The target is a lipocalin family protein from Croceivirga.

Target sequence: MKSIFKPLTFLCLLILFSCEKSTVEEEAIVADDAIIGLWNLVQIDDEDVTDLDCYNDSYIESDGENISFYILDLNEDGSCTEILVGTEALTIEEDFYYIGDEAMDFTITGNTLTWRVNATLTLLFKR

Starting minibinder sequence: NSDDRRIKIAKKLKYAYAFYELRRLIIRKGYDEDEAIEIIIEKFGLDDEEDLEVLDEMLEFILKEESQ

The predicted pose of the binder on its target:
């Protein structure tokens, strides 16, 4: 029964498990709950939108199962019109959020959501 | 001119969302192109000449992407 006396082999297995990213569980939990909330628009590319009346109240809202995109548009009379852009089912696969088969380029760090919409447009949101 | 800046930034946002929704209507929902364009015009208030030219370019891009 001294085959258990080969701690070197057992240590290699422990190293492999340790190297398998104890952060995997953290990433999965963060990814699962990370999108939940109401995310207010803060920047369009590198431009702060604080002085863009109505548009600075644009937001994304998710309960983790669905995601909704809203724009608040400025009318000529100074009032805001809320536009529901769309509501989509959200799935998570291999560290990405998906709408349908499109991987969304969302980066979530704490209370900041960064969405690279396309090659020329990045949106920054805060909750 | 701060009004010009604000108008440009707001249009950038509206065009990005309009493109996303237009593509979704055509590719995923199977809407006819004319029907989809009218929905986008009404939803986003994109009815001036510049807006319509931009929407035409979006539609051409989407249709070329679909044909590949």
């Amino acid at each position: 029964m001294k085959s258990i006396f080969k701690p070197l082999t057992f240590l290699c297995l422990l190293i492999l498990f340790s190297c398998e990213k104890s952060t995997v569980e953290e990433e999965a939990i963060v990814a699962d709950d990370a999108i939940i909330g109401l995310w207010n628009l803060v920047q369009i590319d590198d431009e702060d939108v604080t002085d863009l009346d109505c548009y600075n109240d644009s937001y994304i809202e998710s309960d983790g199962e669905n995601i909704s995109f809203y724009i608040l548009d400025l009318n000529e009379d100074g009032s805001c019109t809320e536009i529901l852009v769309g509501t989509e089912a959200l799935t998570i696969e291999e560290d990405f959020y998906y709408i349908g088969d499109e991987a969304m380029d969302f980066t979530i760090t704490g209370n900041t959501l960064t969405w690279r919409v396309n090659a020329t447009l990045t949106l920054l949101f805060k909750r | 001119n701060s009004d010009d800046r604000r108008i440009k930034i707001a249009k950038k946002l509206k065009y990005a969302y309009a493109f996303y929704e237009l593509r979704r209507l055509i590719i995923r929902k199977g809407y006819d192109e004319d029907e989809a364009i009218e929905i986008i015009i009404e939803k986003f208030g994109l009815d001036d000449e510049e807006d319509l030219e931009v929407l035409d370019e979006m539609l051409e891009f989407i249709l070329k992407e679909e044909s590949q």

All structures and outcomes here are computed predictions, untested by experiment.

Problem: With the starting binder as the reference, classify the effect of R5V, R24K and F44L on binding as increased, decreased or unchanged.

Solution: Predicted binding is greatly decreased. Binder Val5 loses arginine's salt bridges to target Glu47 and Asp51 and its hydrogen bond to the Asp48 backbone. Binder Leu44 only grazes the target, where phenylalanine rests on Ile83 and Val85. Either loss could matter, while binder Lys24 preserves the bridge to target Glu88.

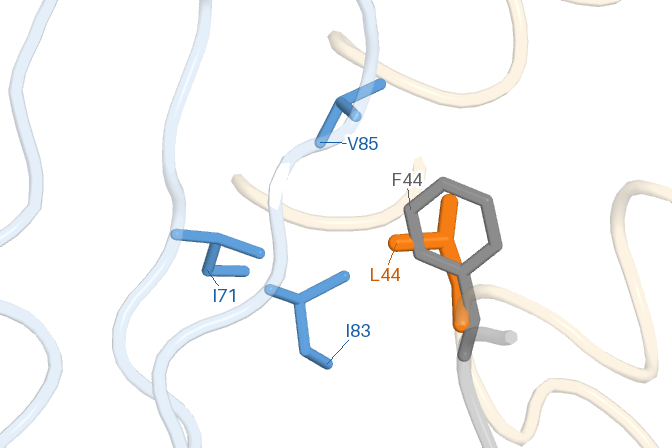
F44L is shown near target Ile71, Ile83 and Val85, with the old side chain gray, the new orange and target residues blue. Only one of the repeated predictions is pictured each time, with dashes for its possible hydrogen bonds; some don't hold up in repeat predictions, and the text doesn't count them.

Problem: For the R28N and E38R variant, indicate the direction of any change in binding.

Solution: No clear change is predicted, so the reference stays. Binder Asn28 gives up a salt bridge to target Asp101, which seems dispensable. Binder position 38 makes no lasting contact with either side chain.

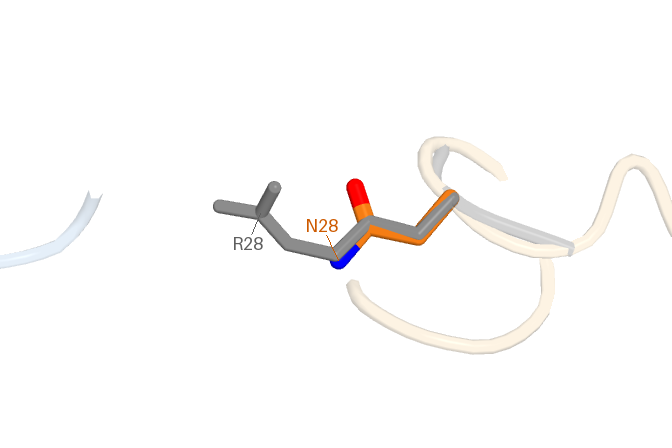
R28N is shown with the old binder laid onto the new pose and no target residue close enough to draw.

Problem: I'd welcome your opinion on whether R6Q, I9Y and R24G push affinity up or down.

Solution: Neither direction, the prediction suggests, and none is kept. Binder Gln6 hydrogen-bonds to the backbone of target Asp53, and binder Tyr9 still touches target Ile44. Binder Gly24 cannot pair with target Glu88, but binder Lys29 takes over, perhaps compensating.

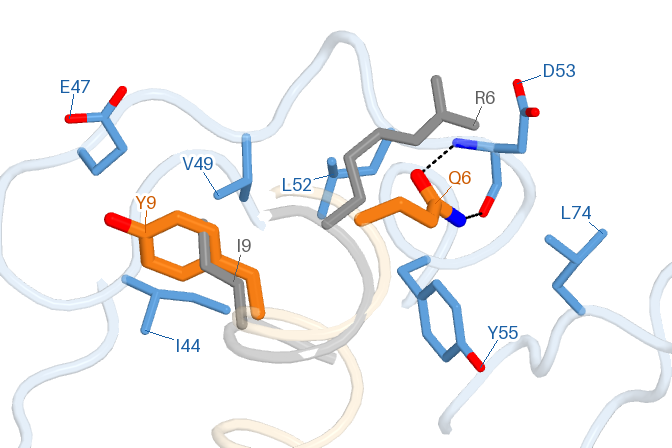
R6Q and I9Y are shown with target Ile44, Glu47, Leu52 and Asp53.

Problem: Do Y17F, Y20F and R24K reduce the binder's affinity?

Solution: No, predicted affinity seems steady, and the reference stands. These conservative mutations preserve the contacts: binder Phe17 fills the same hydrophobic patch, adding target Leu123, while binder Phe20 and Lys24 still meet target Met104 and Glu88, respectively.

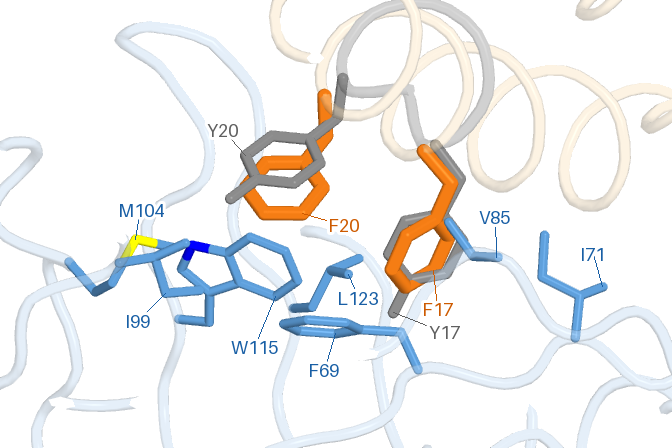
Y17F and Y20F are shown with target Phe69, Met104, Trp115 and Leu123.

Problem: Suppose K14Y, Y20I and K43F are introduced. What happens to binding?

Solution: It is predicted to weaken sharply. Binder Tyr14 trades a salt bridge with target Asp73 for a hydrogen bond, and binder Phe43 loses lysine's hydrogen bond to the backbone of target Val85. New nonpolar contacts, including binder Ile20 against target Trp115, apparently cannot compensate.

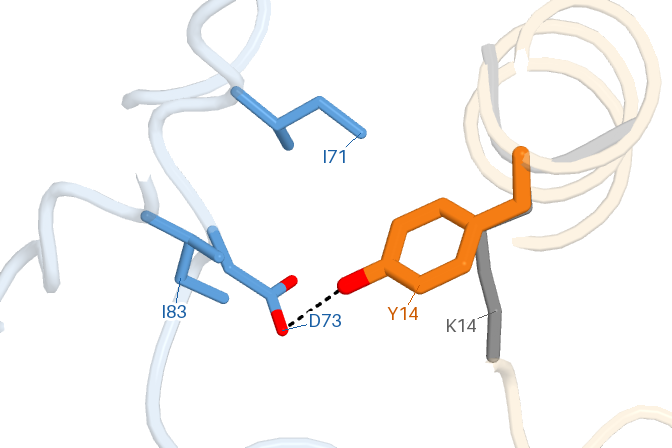
K14Y is shown near target Ile71 and Asp73, with the old binder laid onto the new pose.

Problem: How would you describe the impact of I9D, K12E and L13I on binding?

Solution: Negative, by prediction. Binder Asp9 and Glu12 put negative charges beside target Glu47 and Asp45, so repulsion probably replaces hydrophobic packing and a salt bridge. Binder Ile13 keeps target Ile71 but exchanges Ile44 and Leu123 for Leu41.

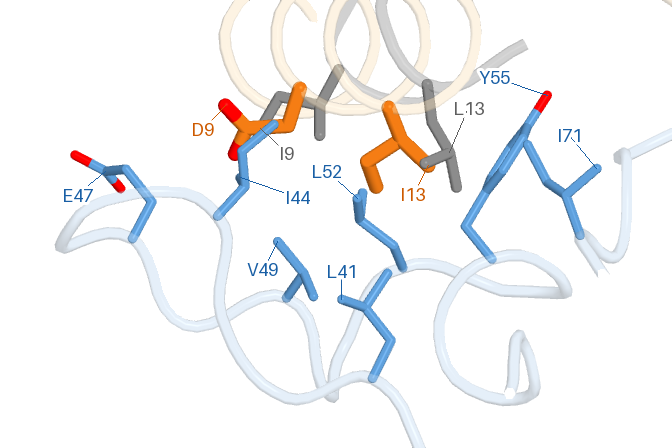
L13I and I9D are shown with target Leu41, Ile44, Glu47 and Ile71.

Problem: Classify the effect of K12E and K14M on binding as increased, decreased or unchanged.

Solution: Computed binding is greatly decreased. The variant cannot be placed reliably, so its contacts are unknown. In the reference, both lysines pair with target aspartates, Asp45 and Asp73, so reversing one charge and removing the other plausibly costs that attraction.

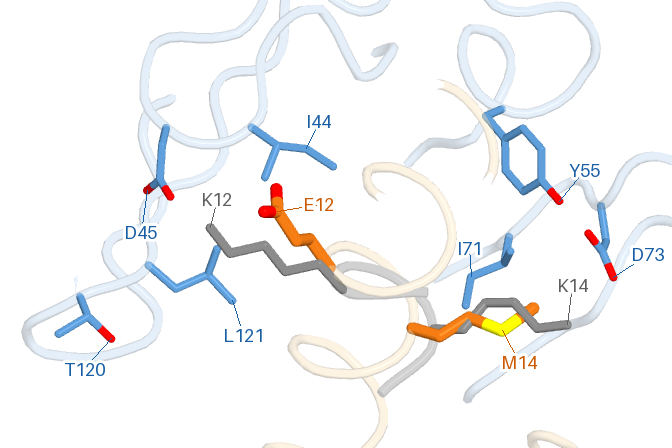
K14M and K12E are shown with target Asp45, Asp73 and Leu121.

Problem: For the L13E, Y20F and R23Y variant, indicate the direction of any change in binding.

Solution: Steeply downward: predicted binding deteriorates, and no dependable bound arrangement emerges. Binder Glu13 would bury a charge where leucine meets target Ile44, Ile71 and Leu123, which is probably costly. R23Y also removes the charge that pairs with target Glu102.

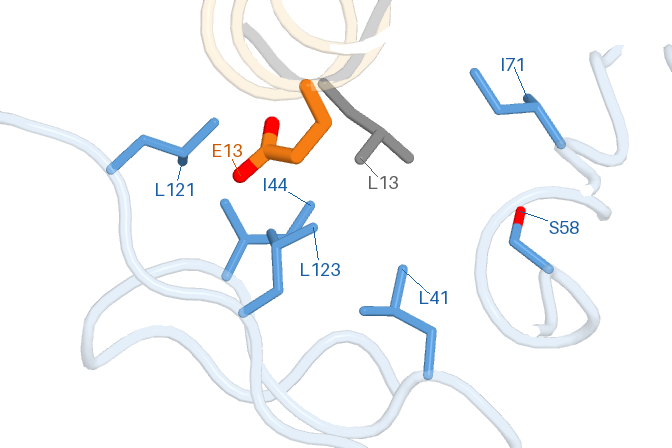
L13E is shown near target Ile44, Ile71 and Leu123, with the variant laid onto the reference pose.

Problem: I'd welcome your opinion on whether I9H and R28L push affinity up or down.

Solution: Down, as modelled. Binder His9 keeps isoleucine's neighbors and adds a hydrogen bond to target Glu47, while binder Leu28 loses the bridge to target Asp101. That loss is tolerated with R28N, so the polar histidine may be responsible, though the contacts do not settle it.

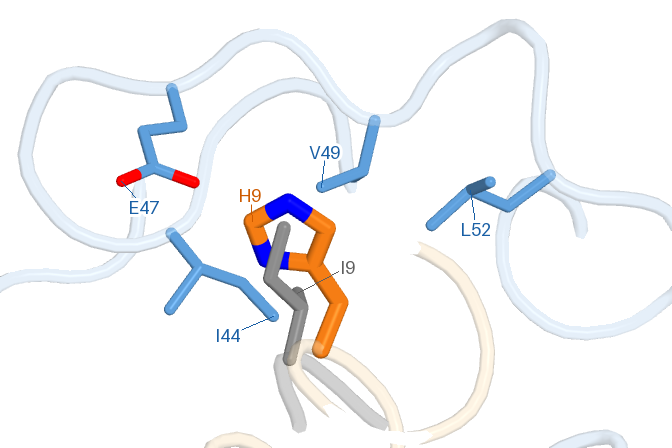
I9H is shown with target Ile44, Glu47, Val49 and Leu52.

Problem: Do Y20S and E21D reduce the binder's affinity?

Solution: Yes, predicted affinity falls a long way. Binder Ser20 touches target Trp115 but loses tyrosine's packing against Met104. Binder position 21 only brushes target Val85 with either acid, making the missing ring the likelier cause.

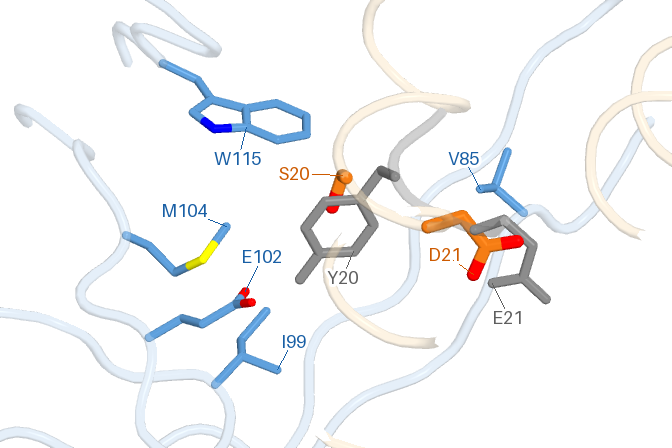
Y20S and E21D are shown with target Val85, Met104 and Trp115.

Problem: Suppose K14N, Y17E and Y20G are introduced. What happens to binding?

Solution: It is expected to weaken, and the binder sits differently. Binder Tyr17 nestles among target Phe69, Ile71, Val85 and Trp115, whereas its replacement lies against target Thr9 and Phe10. Binder Asn14 and Gly20 make no lasting contacts. Losing both rings probably removes the hydrophobic anchor.

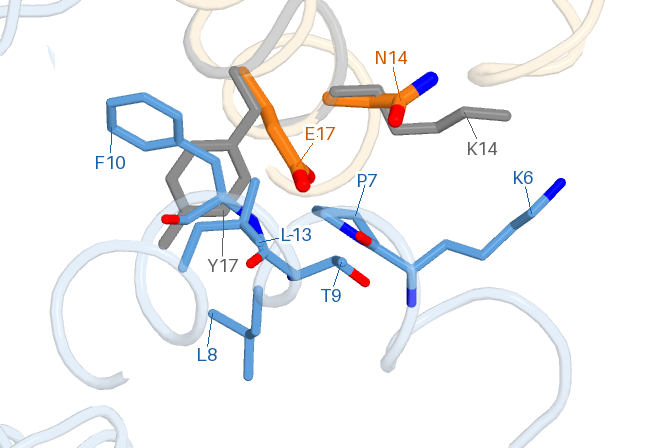
Y17E and K14N are shown near target Thr9 and Phe10, with the old binder laid onto the new pose.

Problem: How would you describe the impact of R5F, R24H and R28H on binding?

Solution: Strongly negative, by prediction, with the binder's placement left uncertain. The reference's arginines pair with target Glu47, Asp51, Glu88 and Asp101. Phenylalanine and mostly neutral histidine are unlikely to replace that attraction.

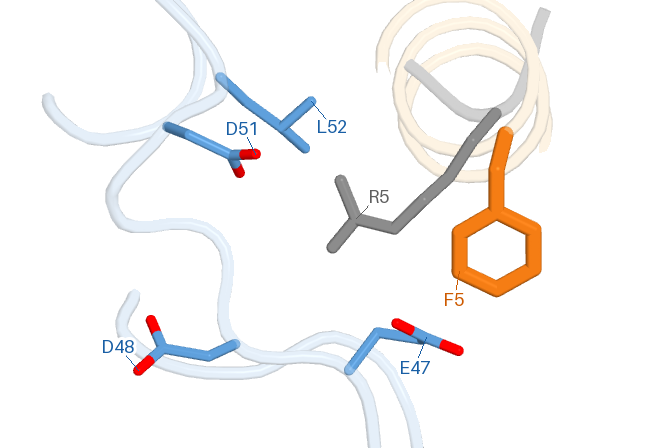
R5F is shown near target Glu47 and Asp51, with the variant laid onto the reference pose.

Problem: Classify the effect of E21Y, R24K and F61E on binding as increased, decreased or unchanged.

Solution: Predicted binding is increased, and this variant replaces the starting binder as the reference. Binder Tyr21 rests against target Val85, which glutamate only skims, and binder Lys24 retains the bridge to target Glu88. Binder Glu61 just reaches target Asn118, where phenylalanine has no lasting contact. Better packing and one less acid near target Glu88 may help, but no mutation is tested alone.

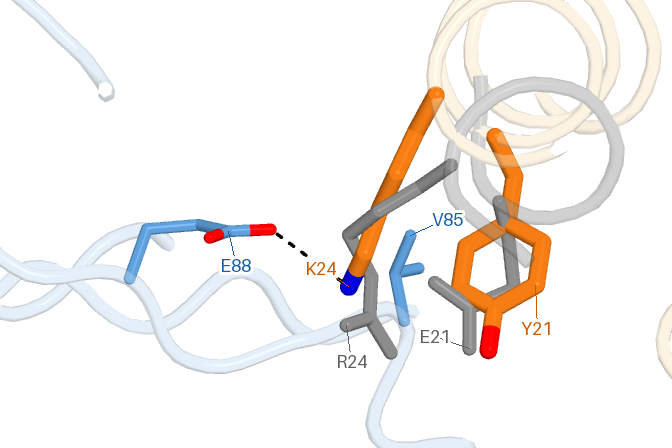
R24K and E21Y are shown with target Val85 and Glu88.

Problem: For the R5Q, Y15F and F19H variant, indicate the direction of any change in binding.

Solution: Downward: modelled binding deteriorates severely. Binder Gln5 loses the bridges to target Glu47 and Asp51, binder His19 largely withdraws from target Val117 and Asn118, and binder Phe15 loses a faint contact with target Leu121. Every variant replacing binder Arg5 fares far worse, suggesting that its charge matters.

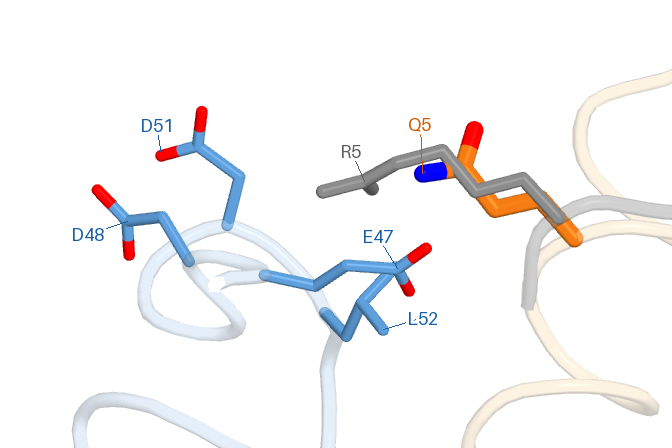
R5Q is shown with target Glu47, Asp48 and Asp51.

Problem: I'd welcome your opinion on whether Y17F and Y20F push affinity up or down.

Solution: Up, as computed, and both join the reference. Binder Phe17 keeps the same neighbors. Binder Phe20 gives up a hydrogen bond to target Glu88 but adds target Phe69 and Ile99 to Met104 and Trp115, plausibly suiting this nonpolar patch better without a hydroxyl. The same pair with R24K is neutral in the starting binder, so the benefit seems to depend on E21Y, F61E or both.

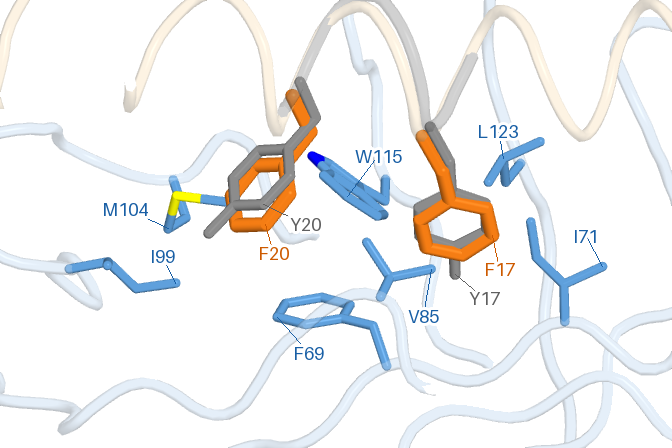
Y17F and Y20F are shown with target Phe69, Ile99, Met104 and Trp115.

Problem: Do K12L, K43D and E61K reduce the binder's affinity?

Solution: Yes, predicted affinity drops sharply, leaving no trustworthy complex. Binder Leu12 cannot keep lysine's bridge to target Asp45, and binder Asp43 is ill suited to replace lysine's hydrogen bonds to the target backbone at Leu84 and Val85. E61K reverses a charge beside target Asn118. Any of these may contribute.

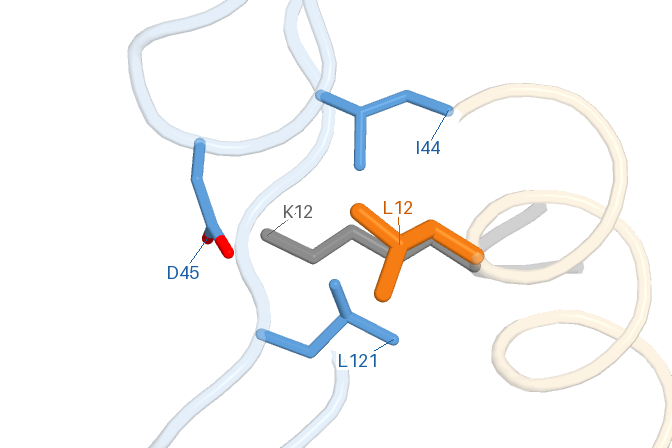
K12L is shown with target Ile44, Asp45 and Leu121.

The best design carries Y17F, Y20F, E21Y, R24K and F61E, and is predicted to bind far better than the start.

Final sequence: NSDDRRIKIAKKLKYAFAFFYLRKLIIRKGYDEDEAIEIIIEKFGLDDEEDLEVLDEMLEEILKEESQ

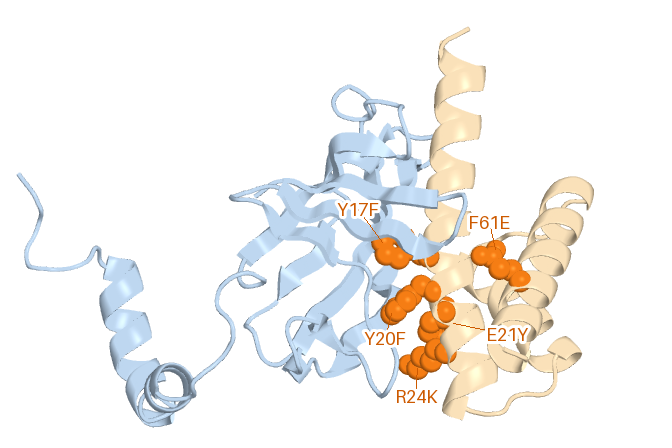
The final complex is shown with the target pale blue, the binder pale orange and side chains that differ from the start as orange spheres.

The predictions favor a first binder helix with a hydrophobic face. Binder Ile9 and Leu13 cover target Val49, Leu52, Ile44 and Ile71, while rings at binder positions 17 and 20 meet the patch around target Phe69, Met104 and Trp115. Binder Phe19, Tyr21 and, from the second helix, Phe44 extend this packing to target Val117 and Val85.

Around that face, they favor positive charges: binder Arg5 for target Glu47 and Asp51, and binder Lys12, Lys14 and Arg23 for target Asp45, Asp73 and Glu102, respectively, with binder Lys43 bonding to the target backbone. Binder positions 6, 24, 28 and 38 appear more forgiving. Because the mutations come in groups, these preferences are inferences, but they argue against replacing binder Arg5, shrinking the rings at 17 and 20, or placing acids against the target's hydrophobic patches or acidic loops.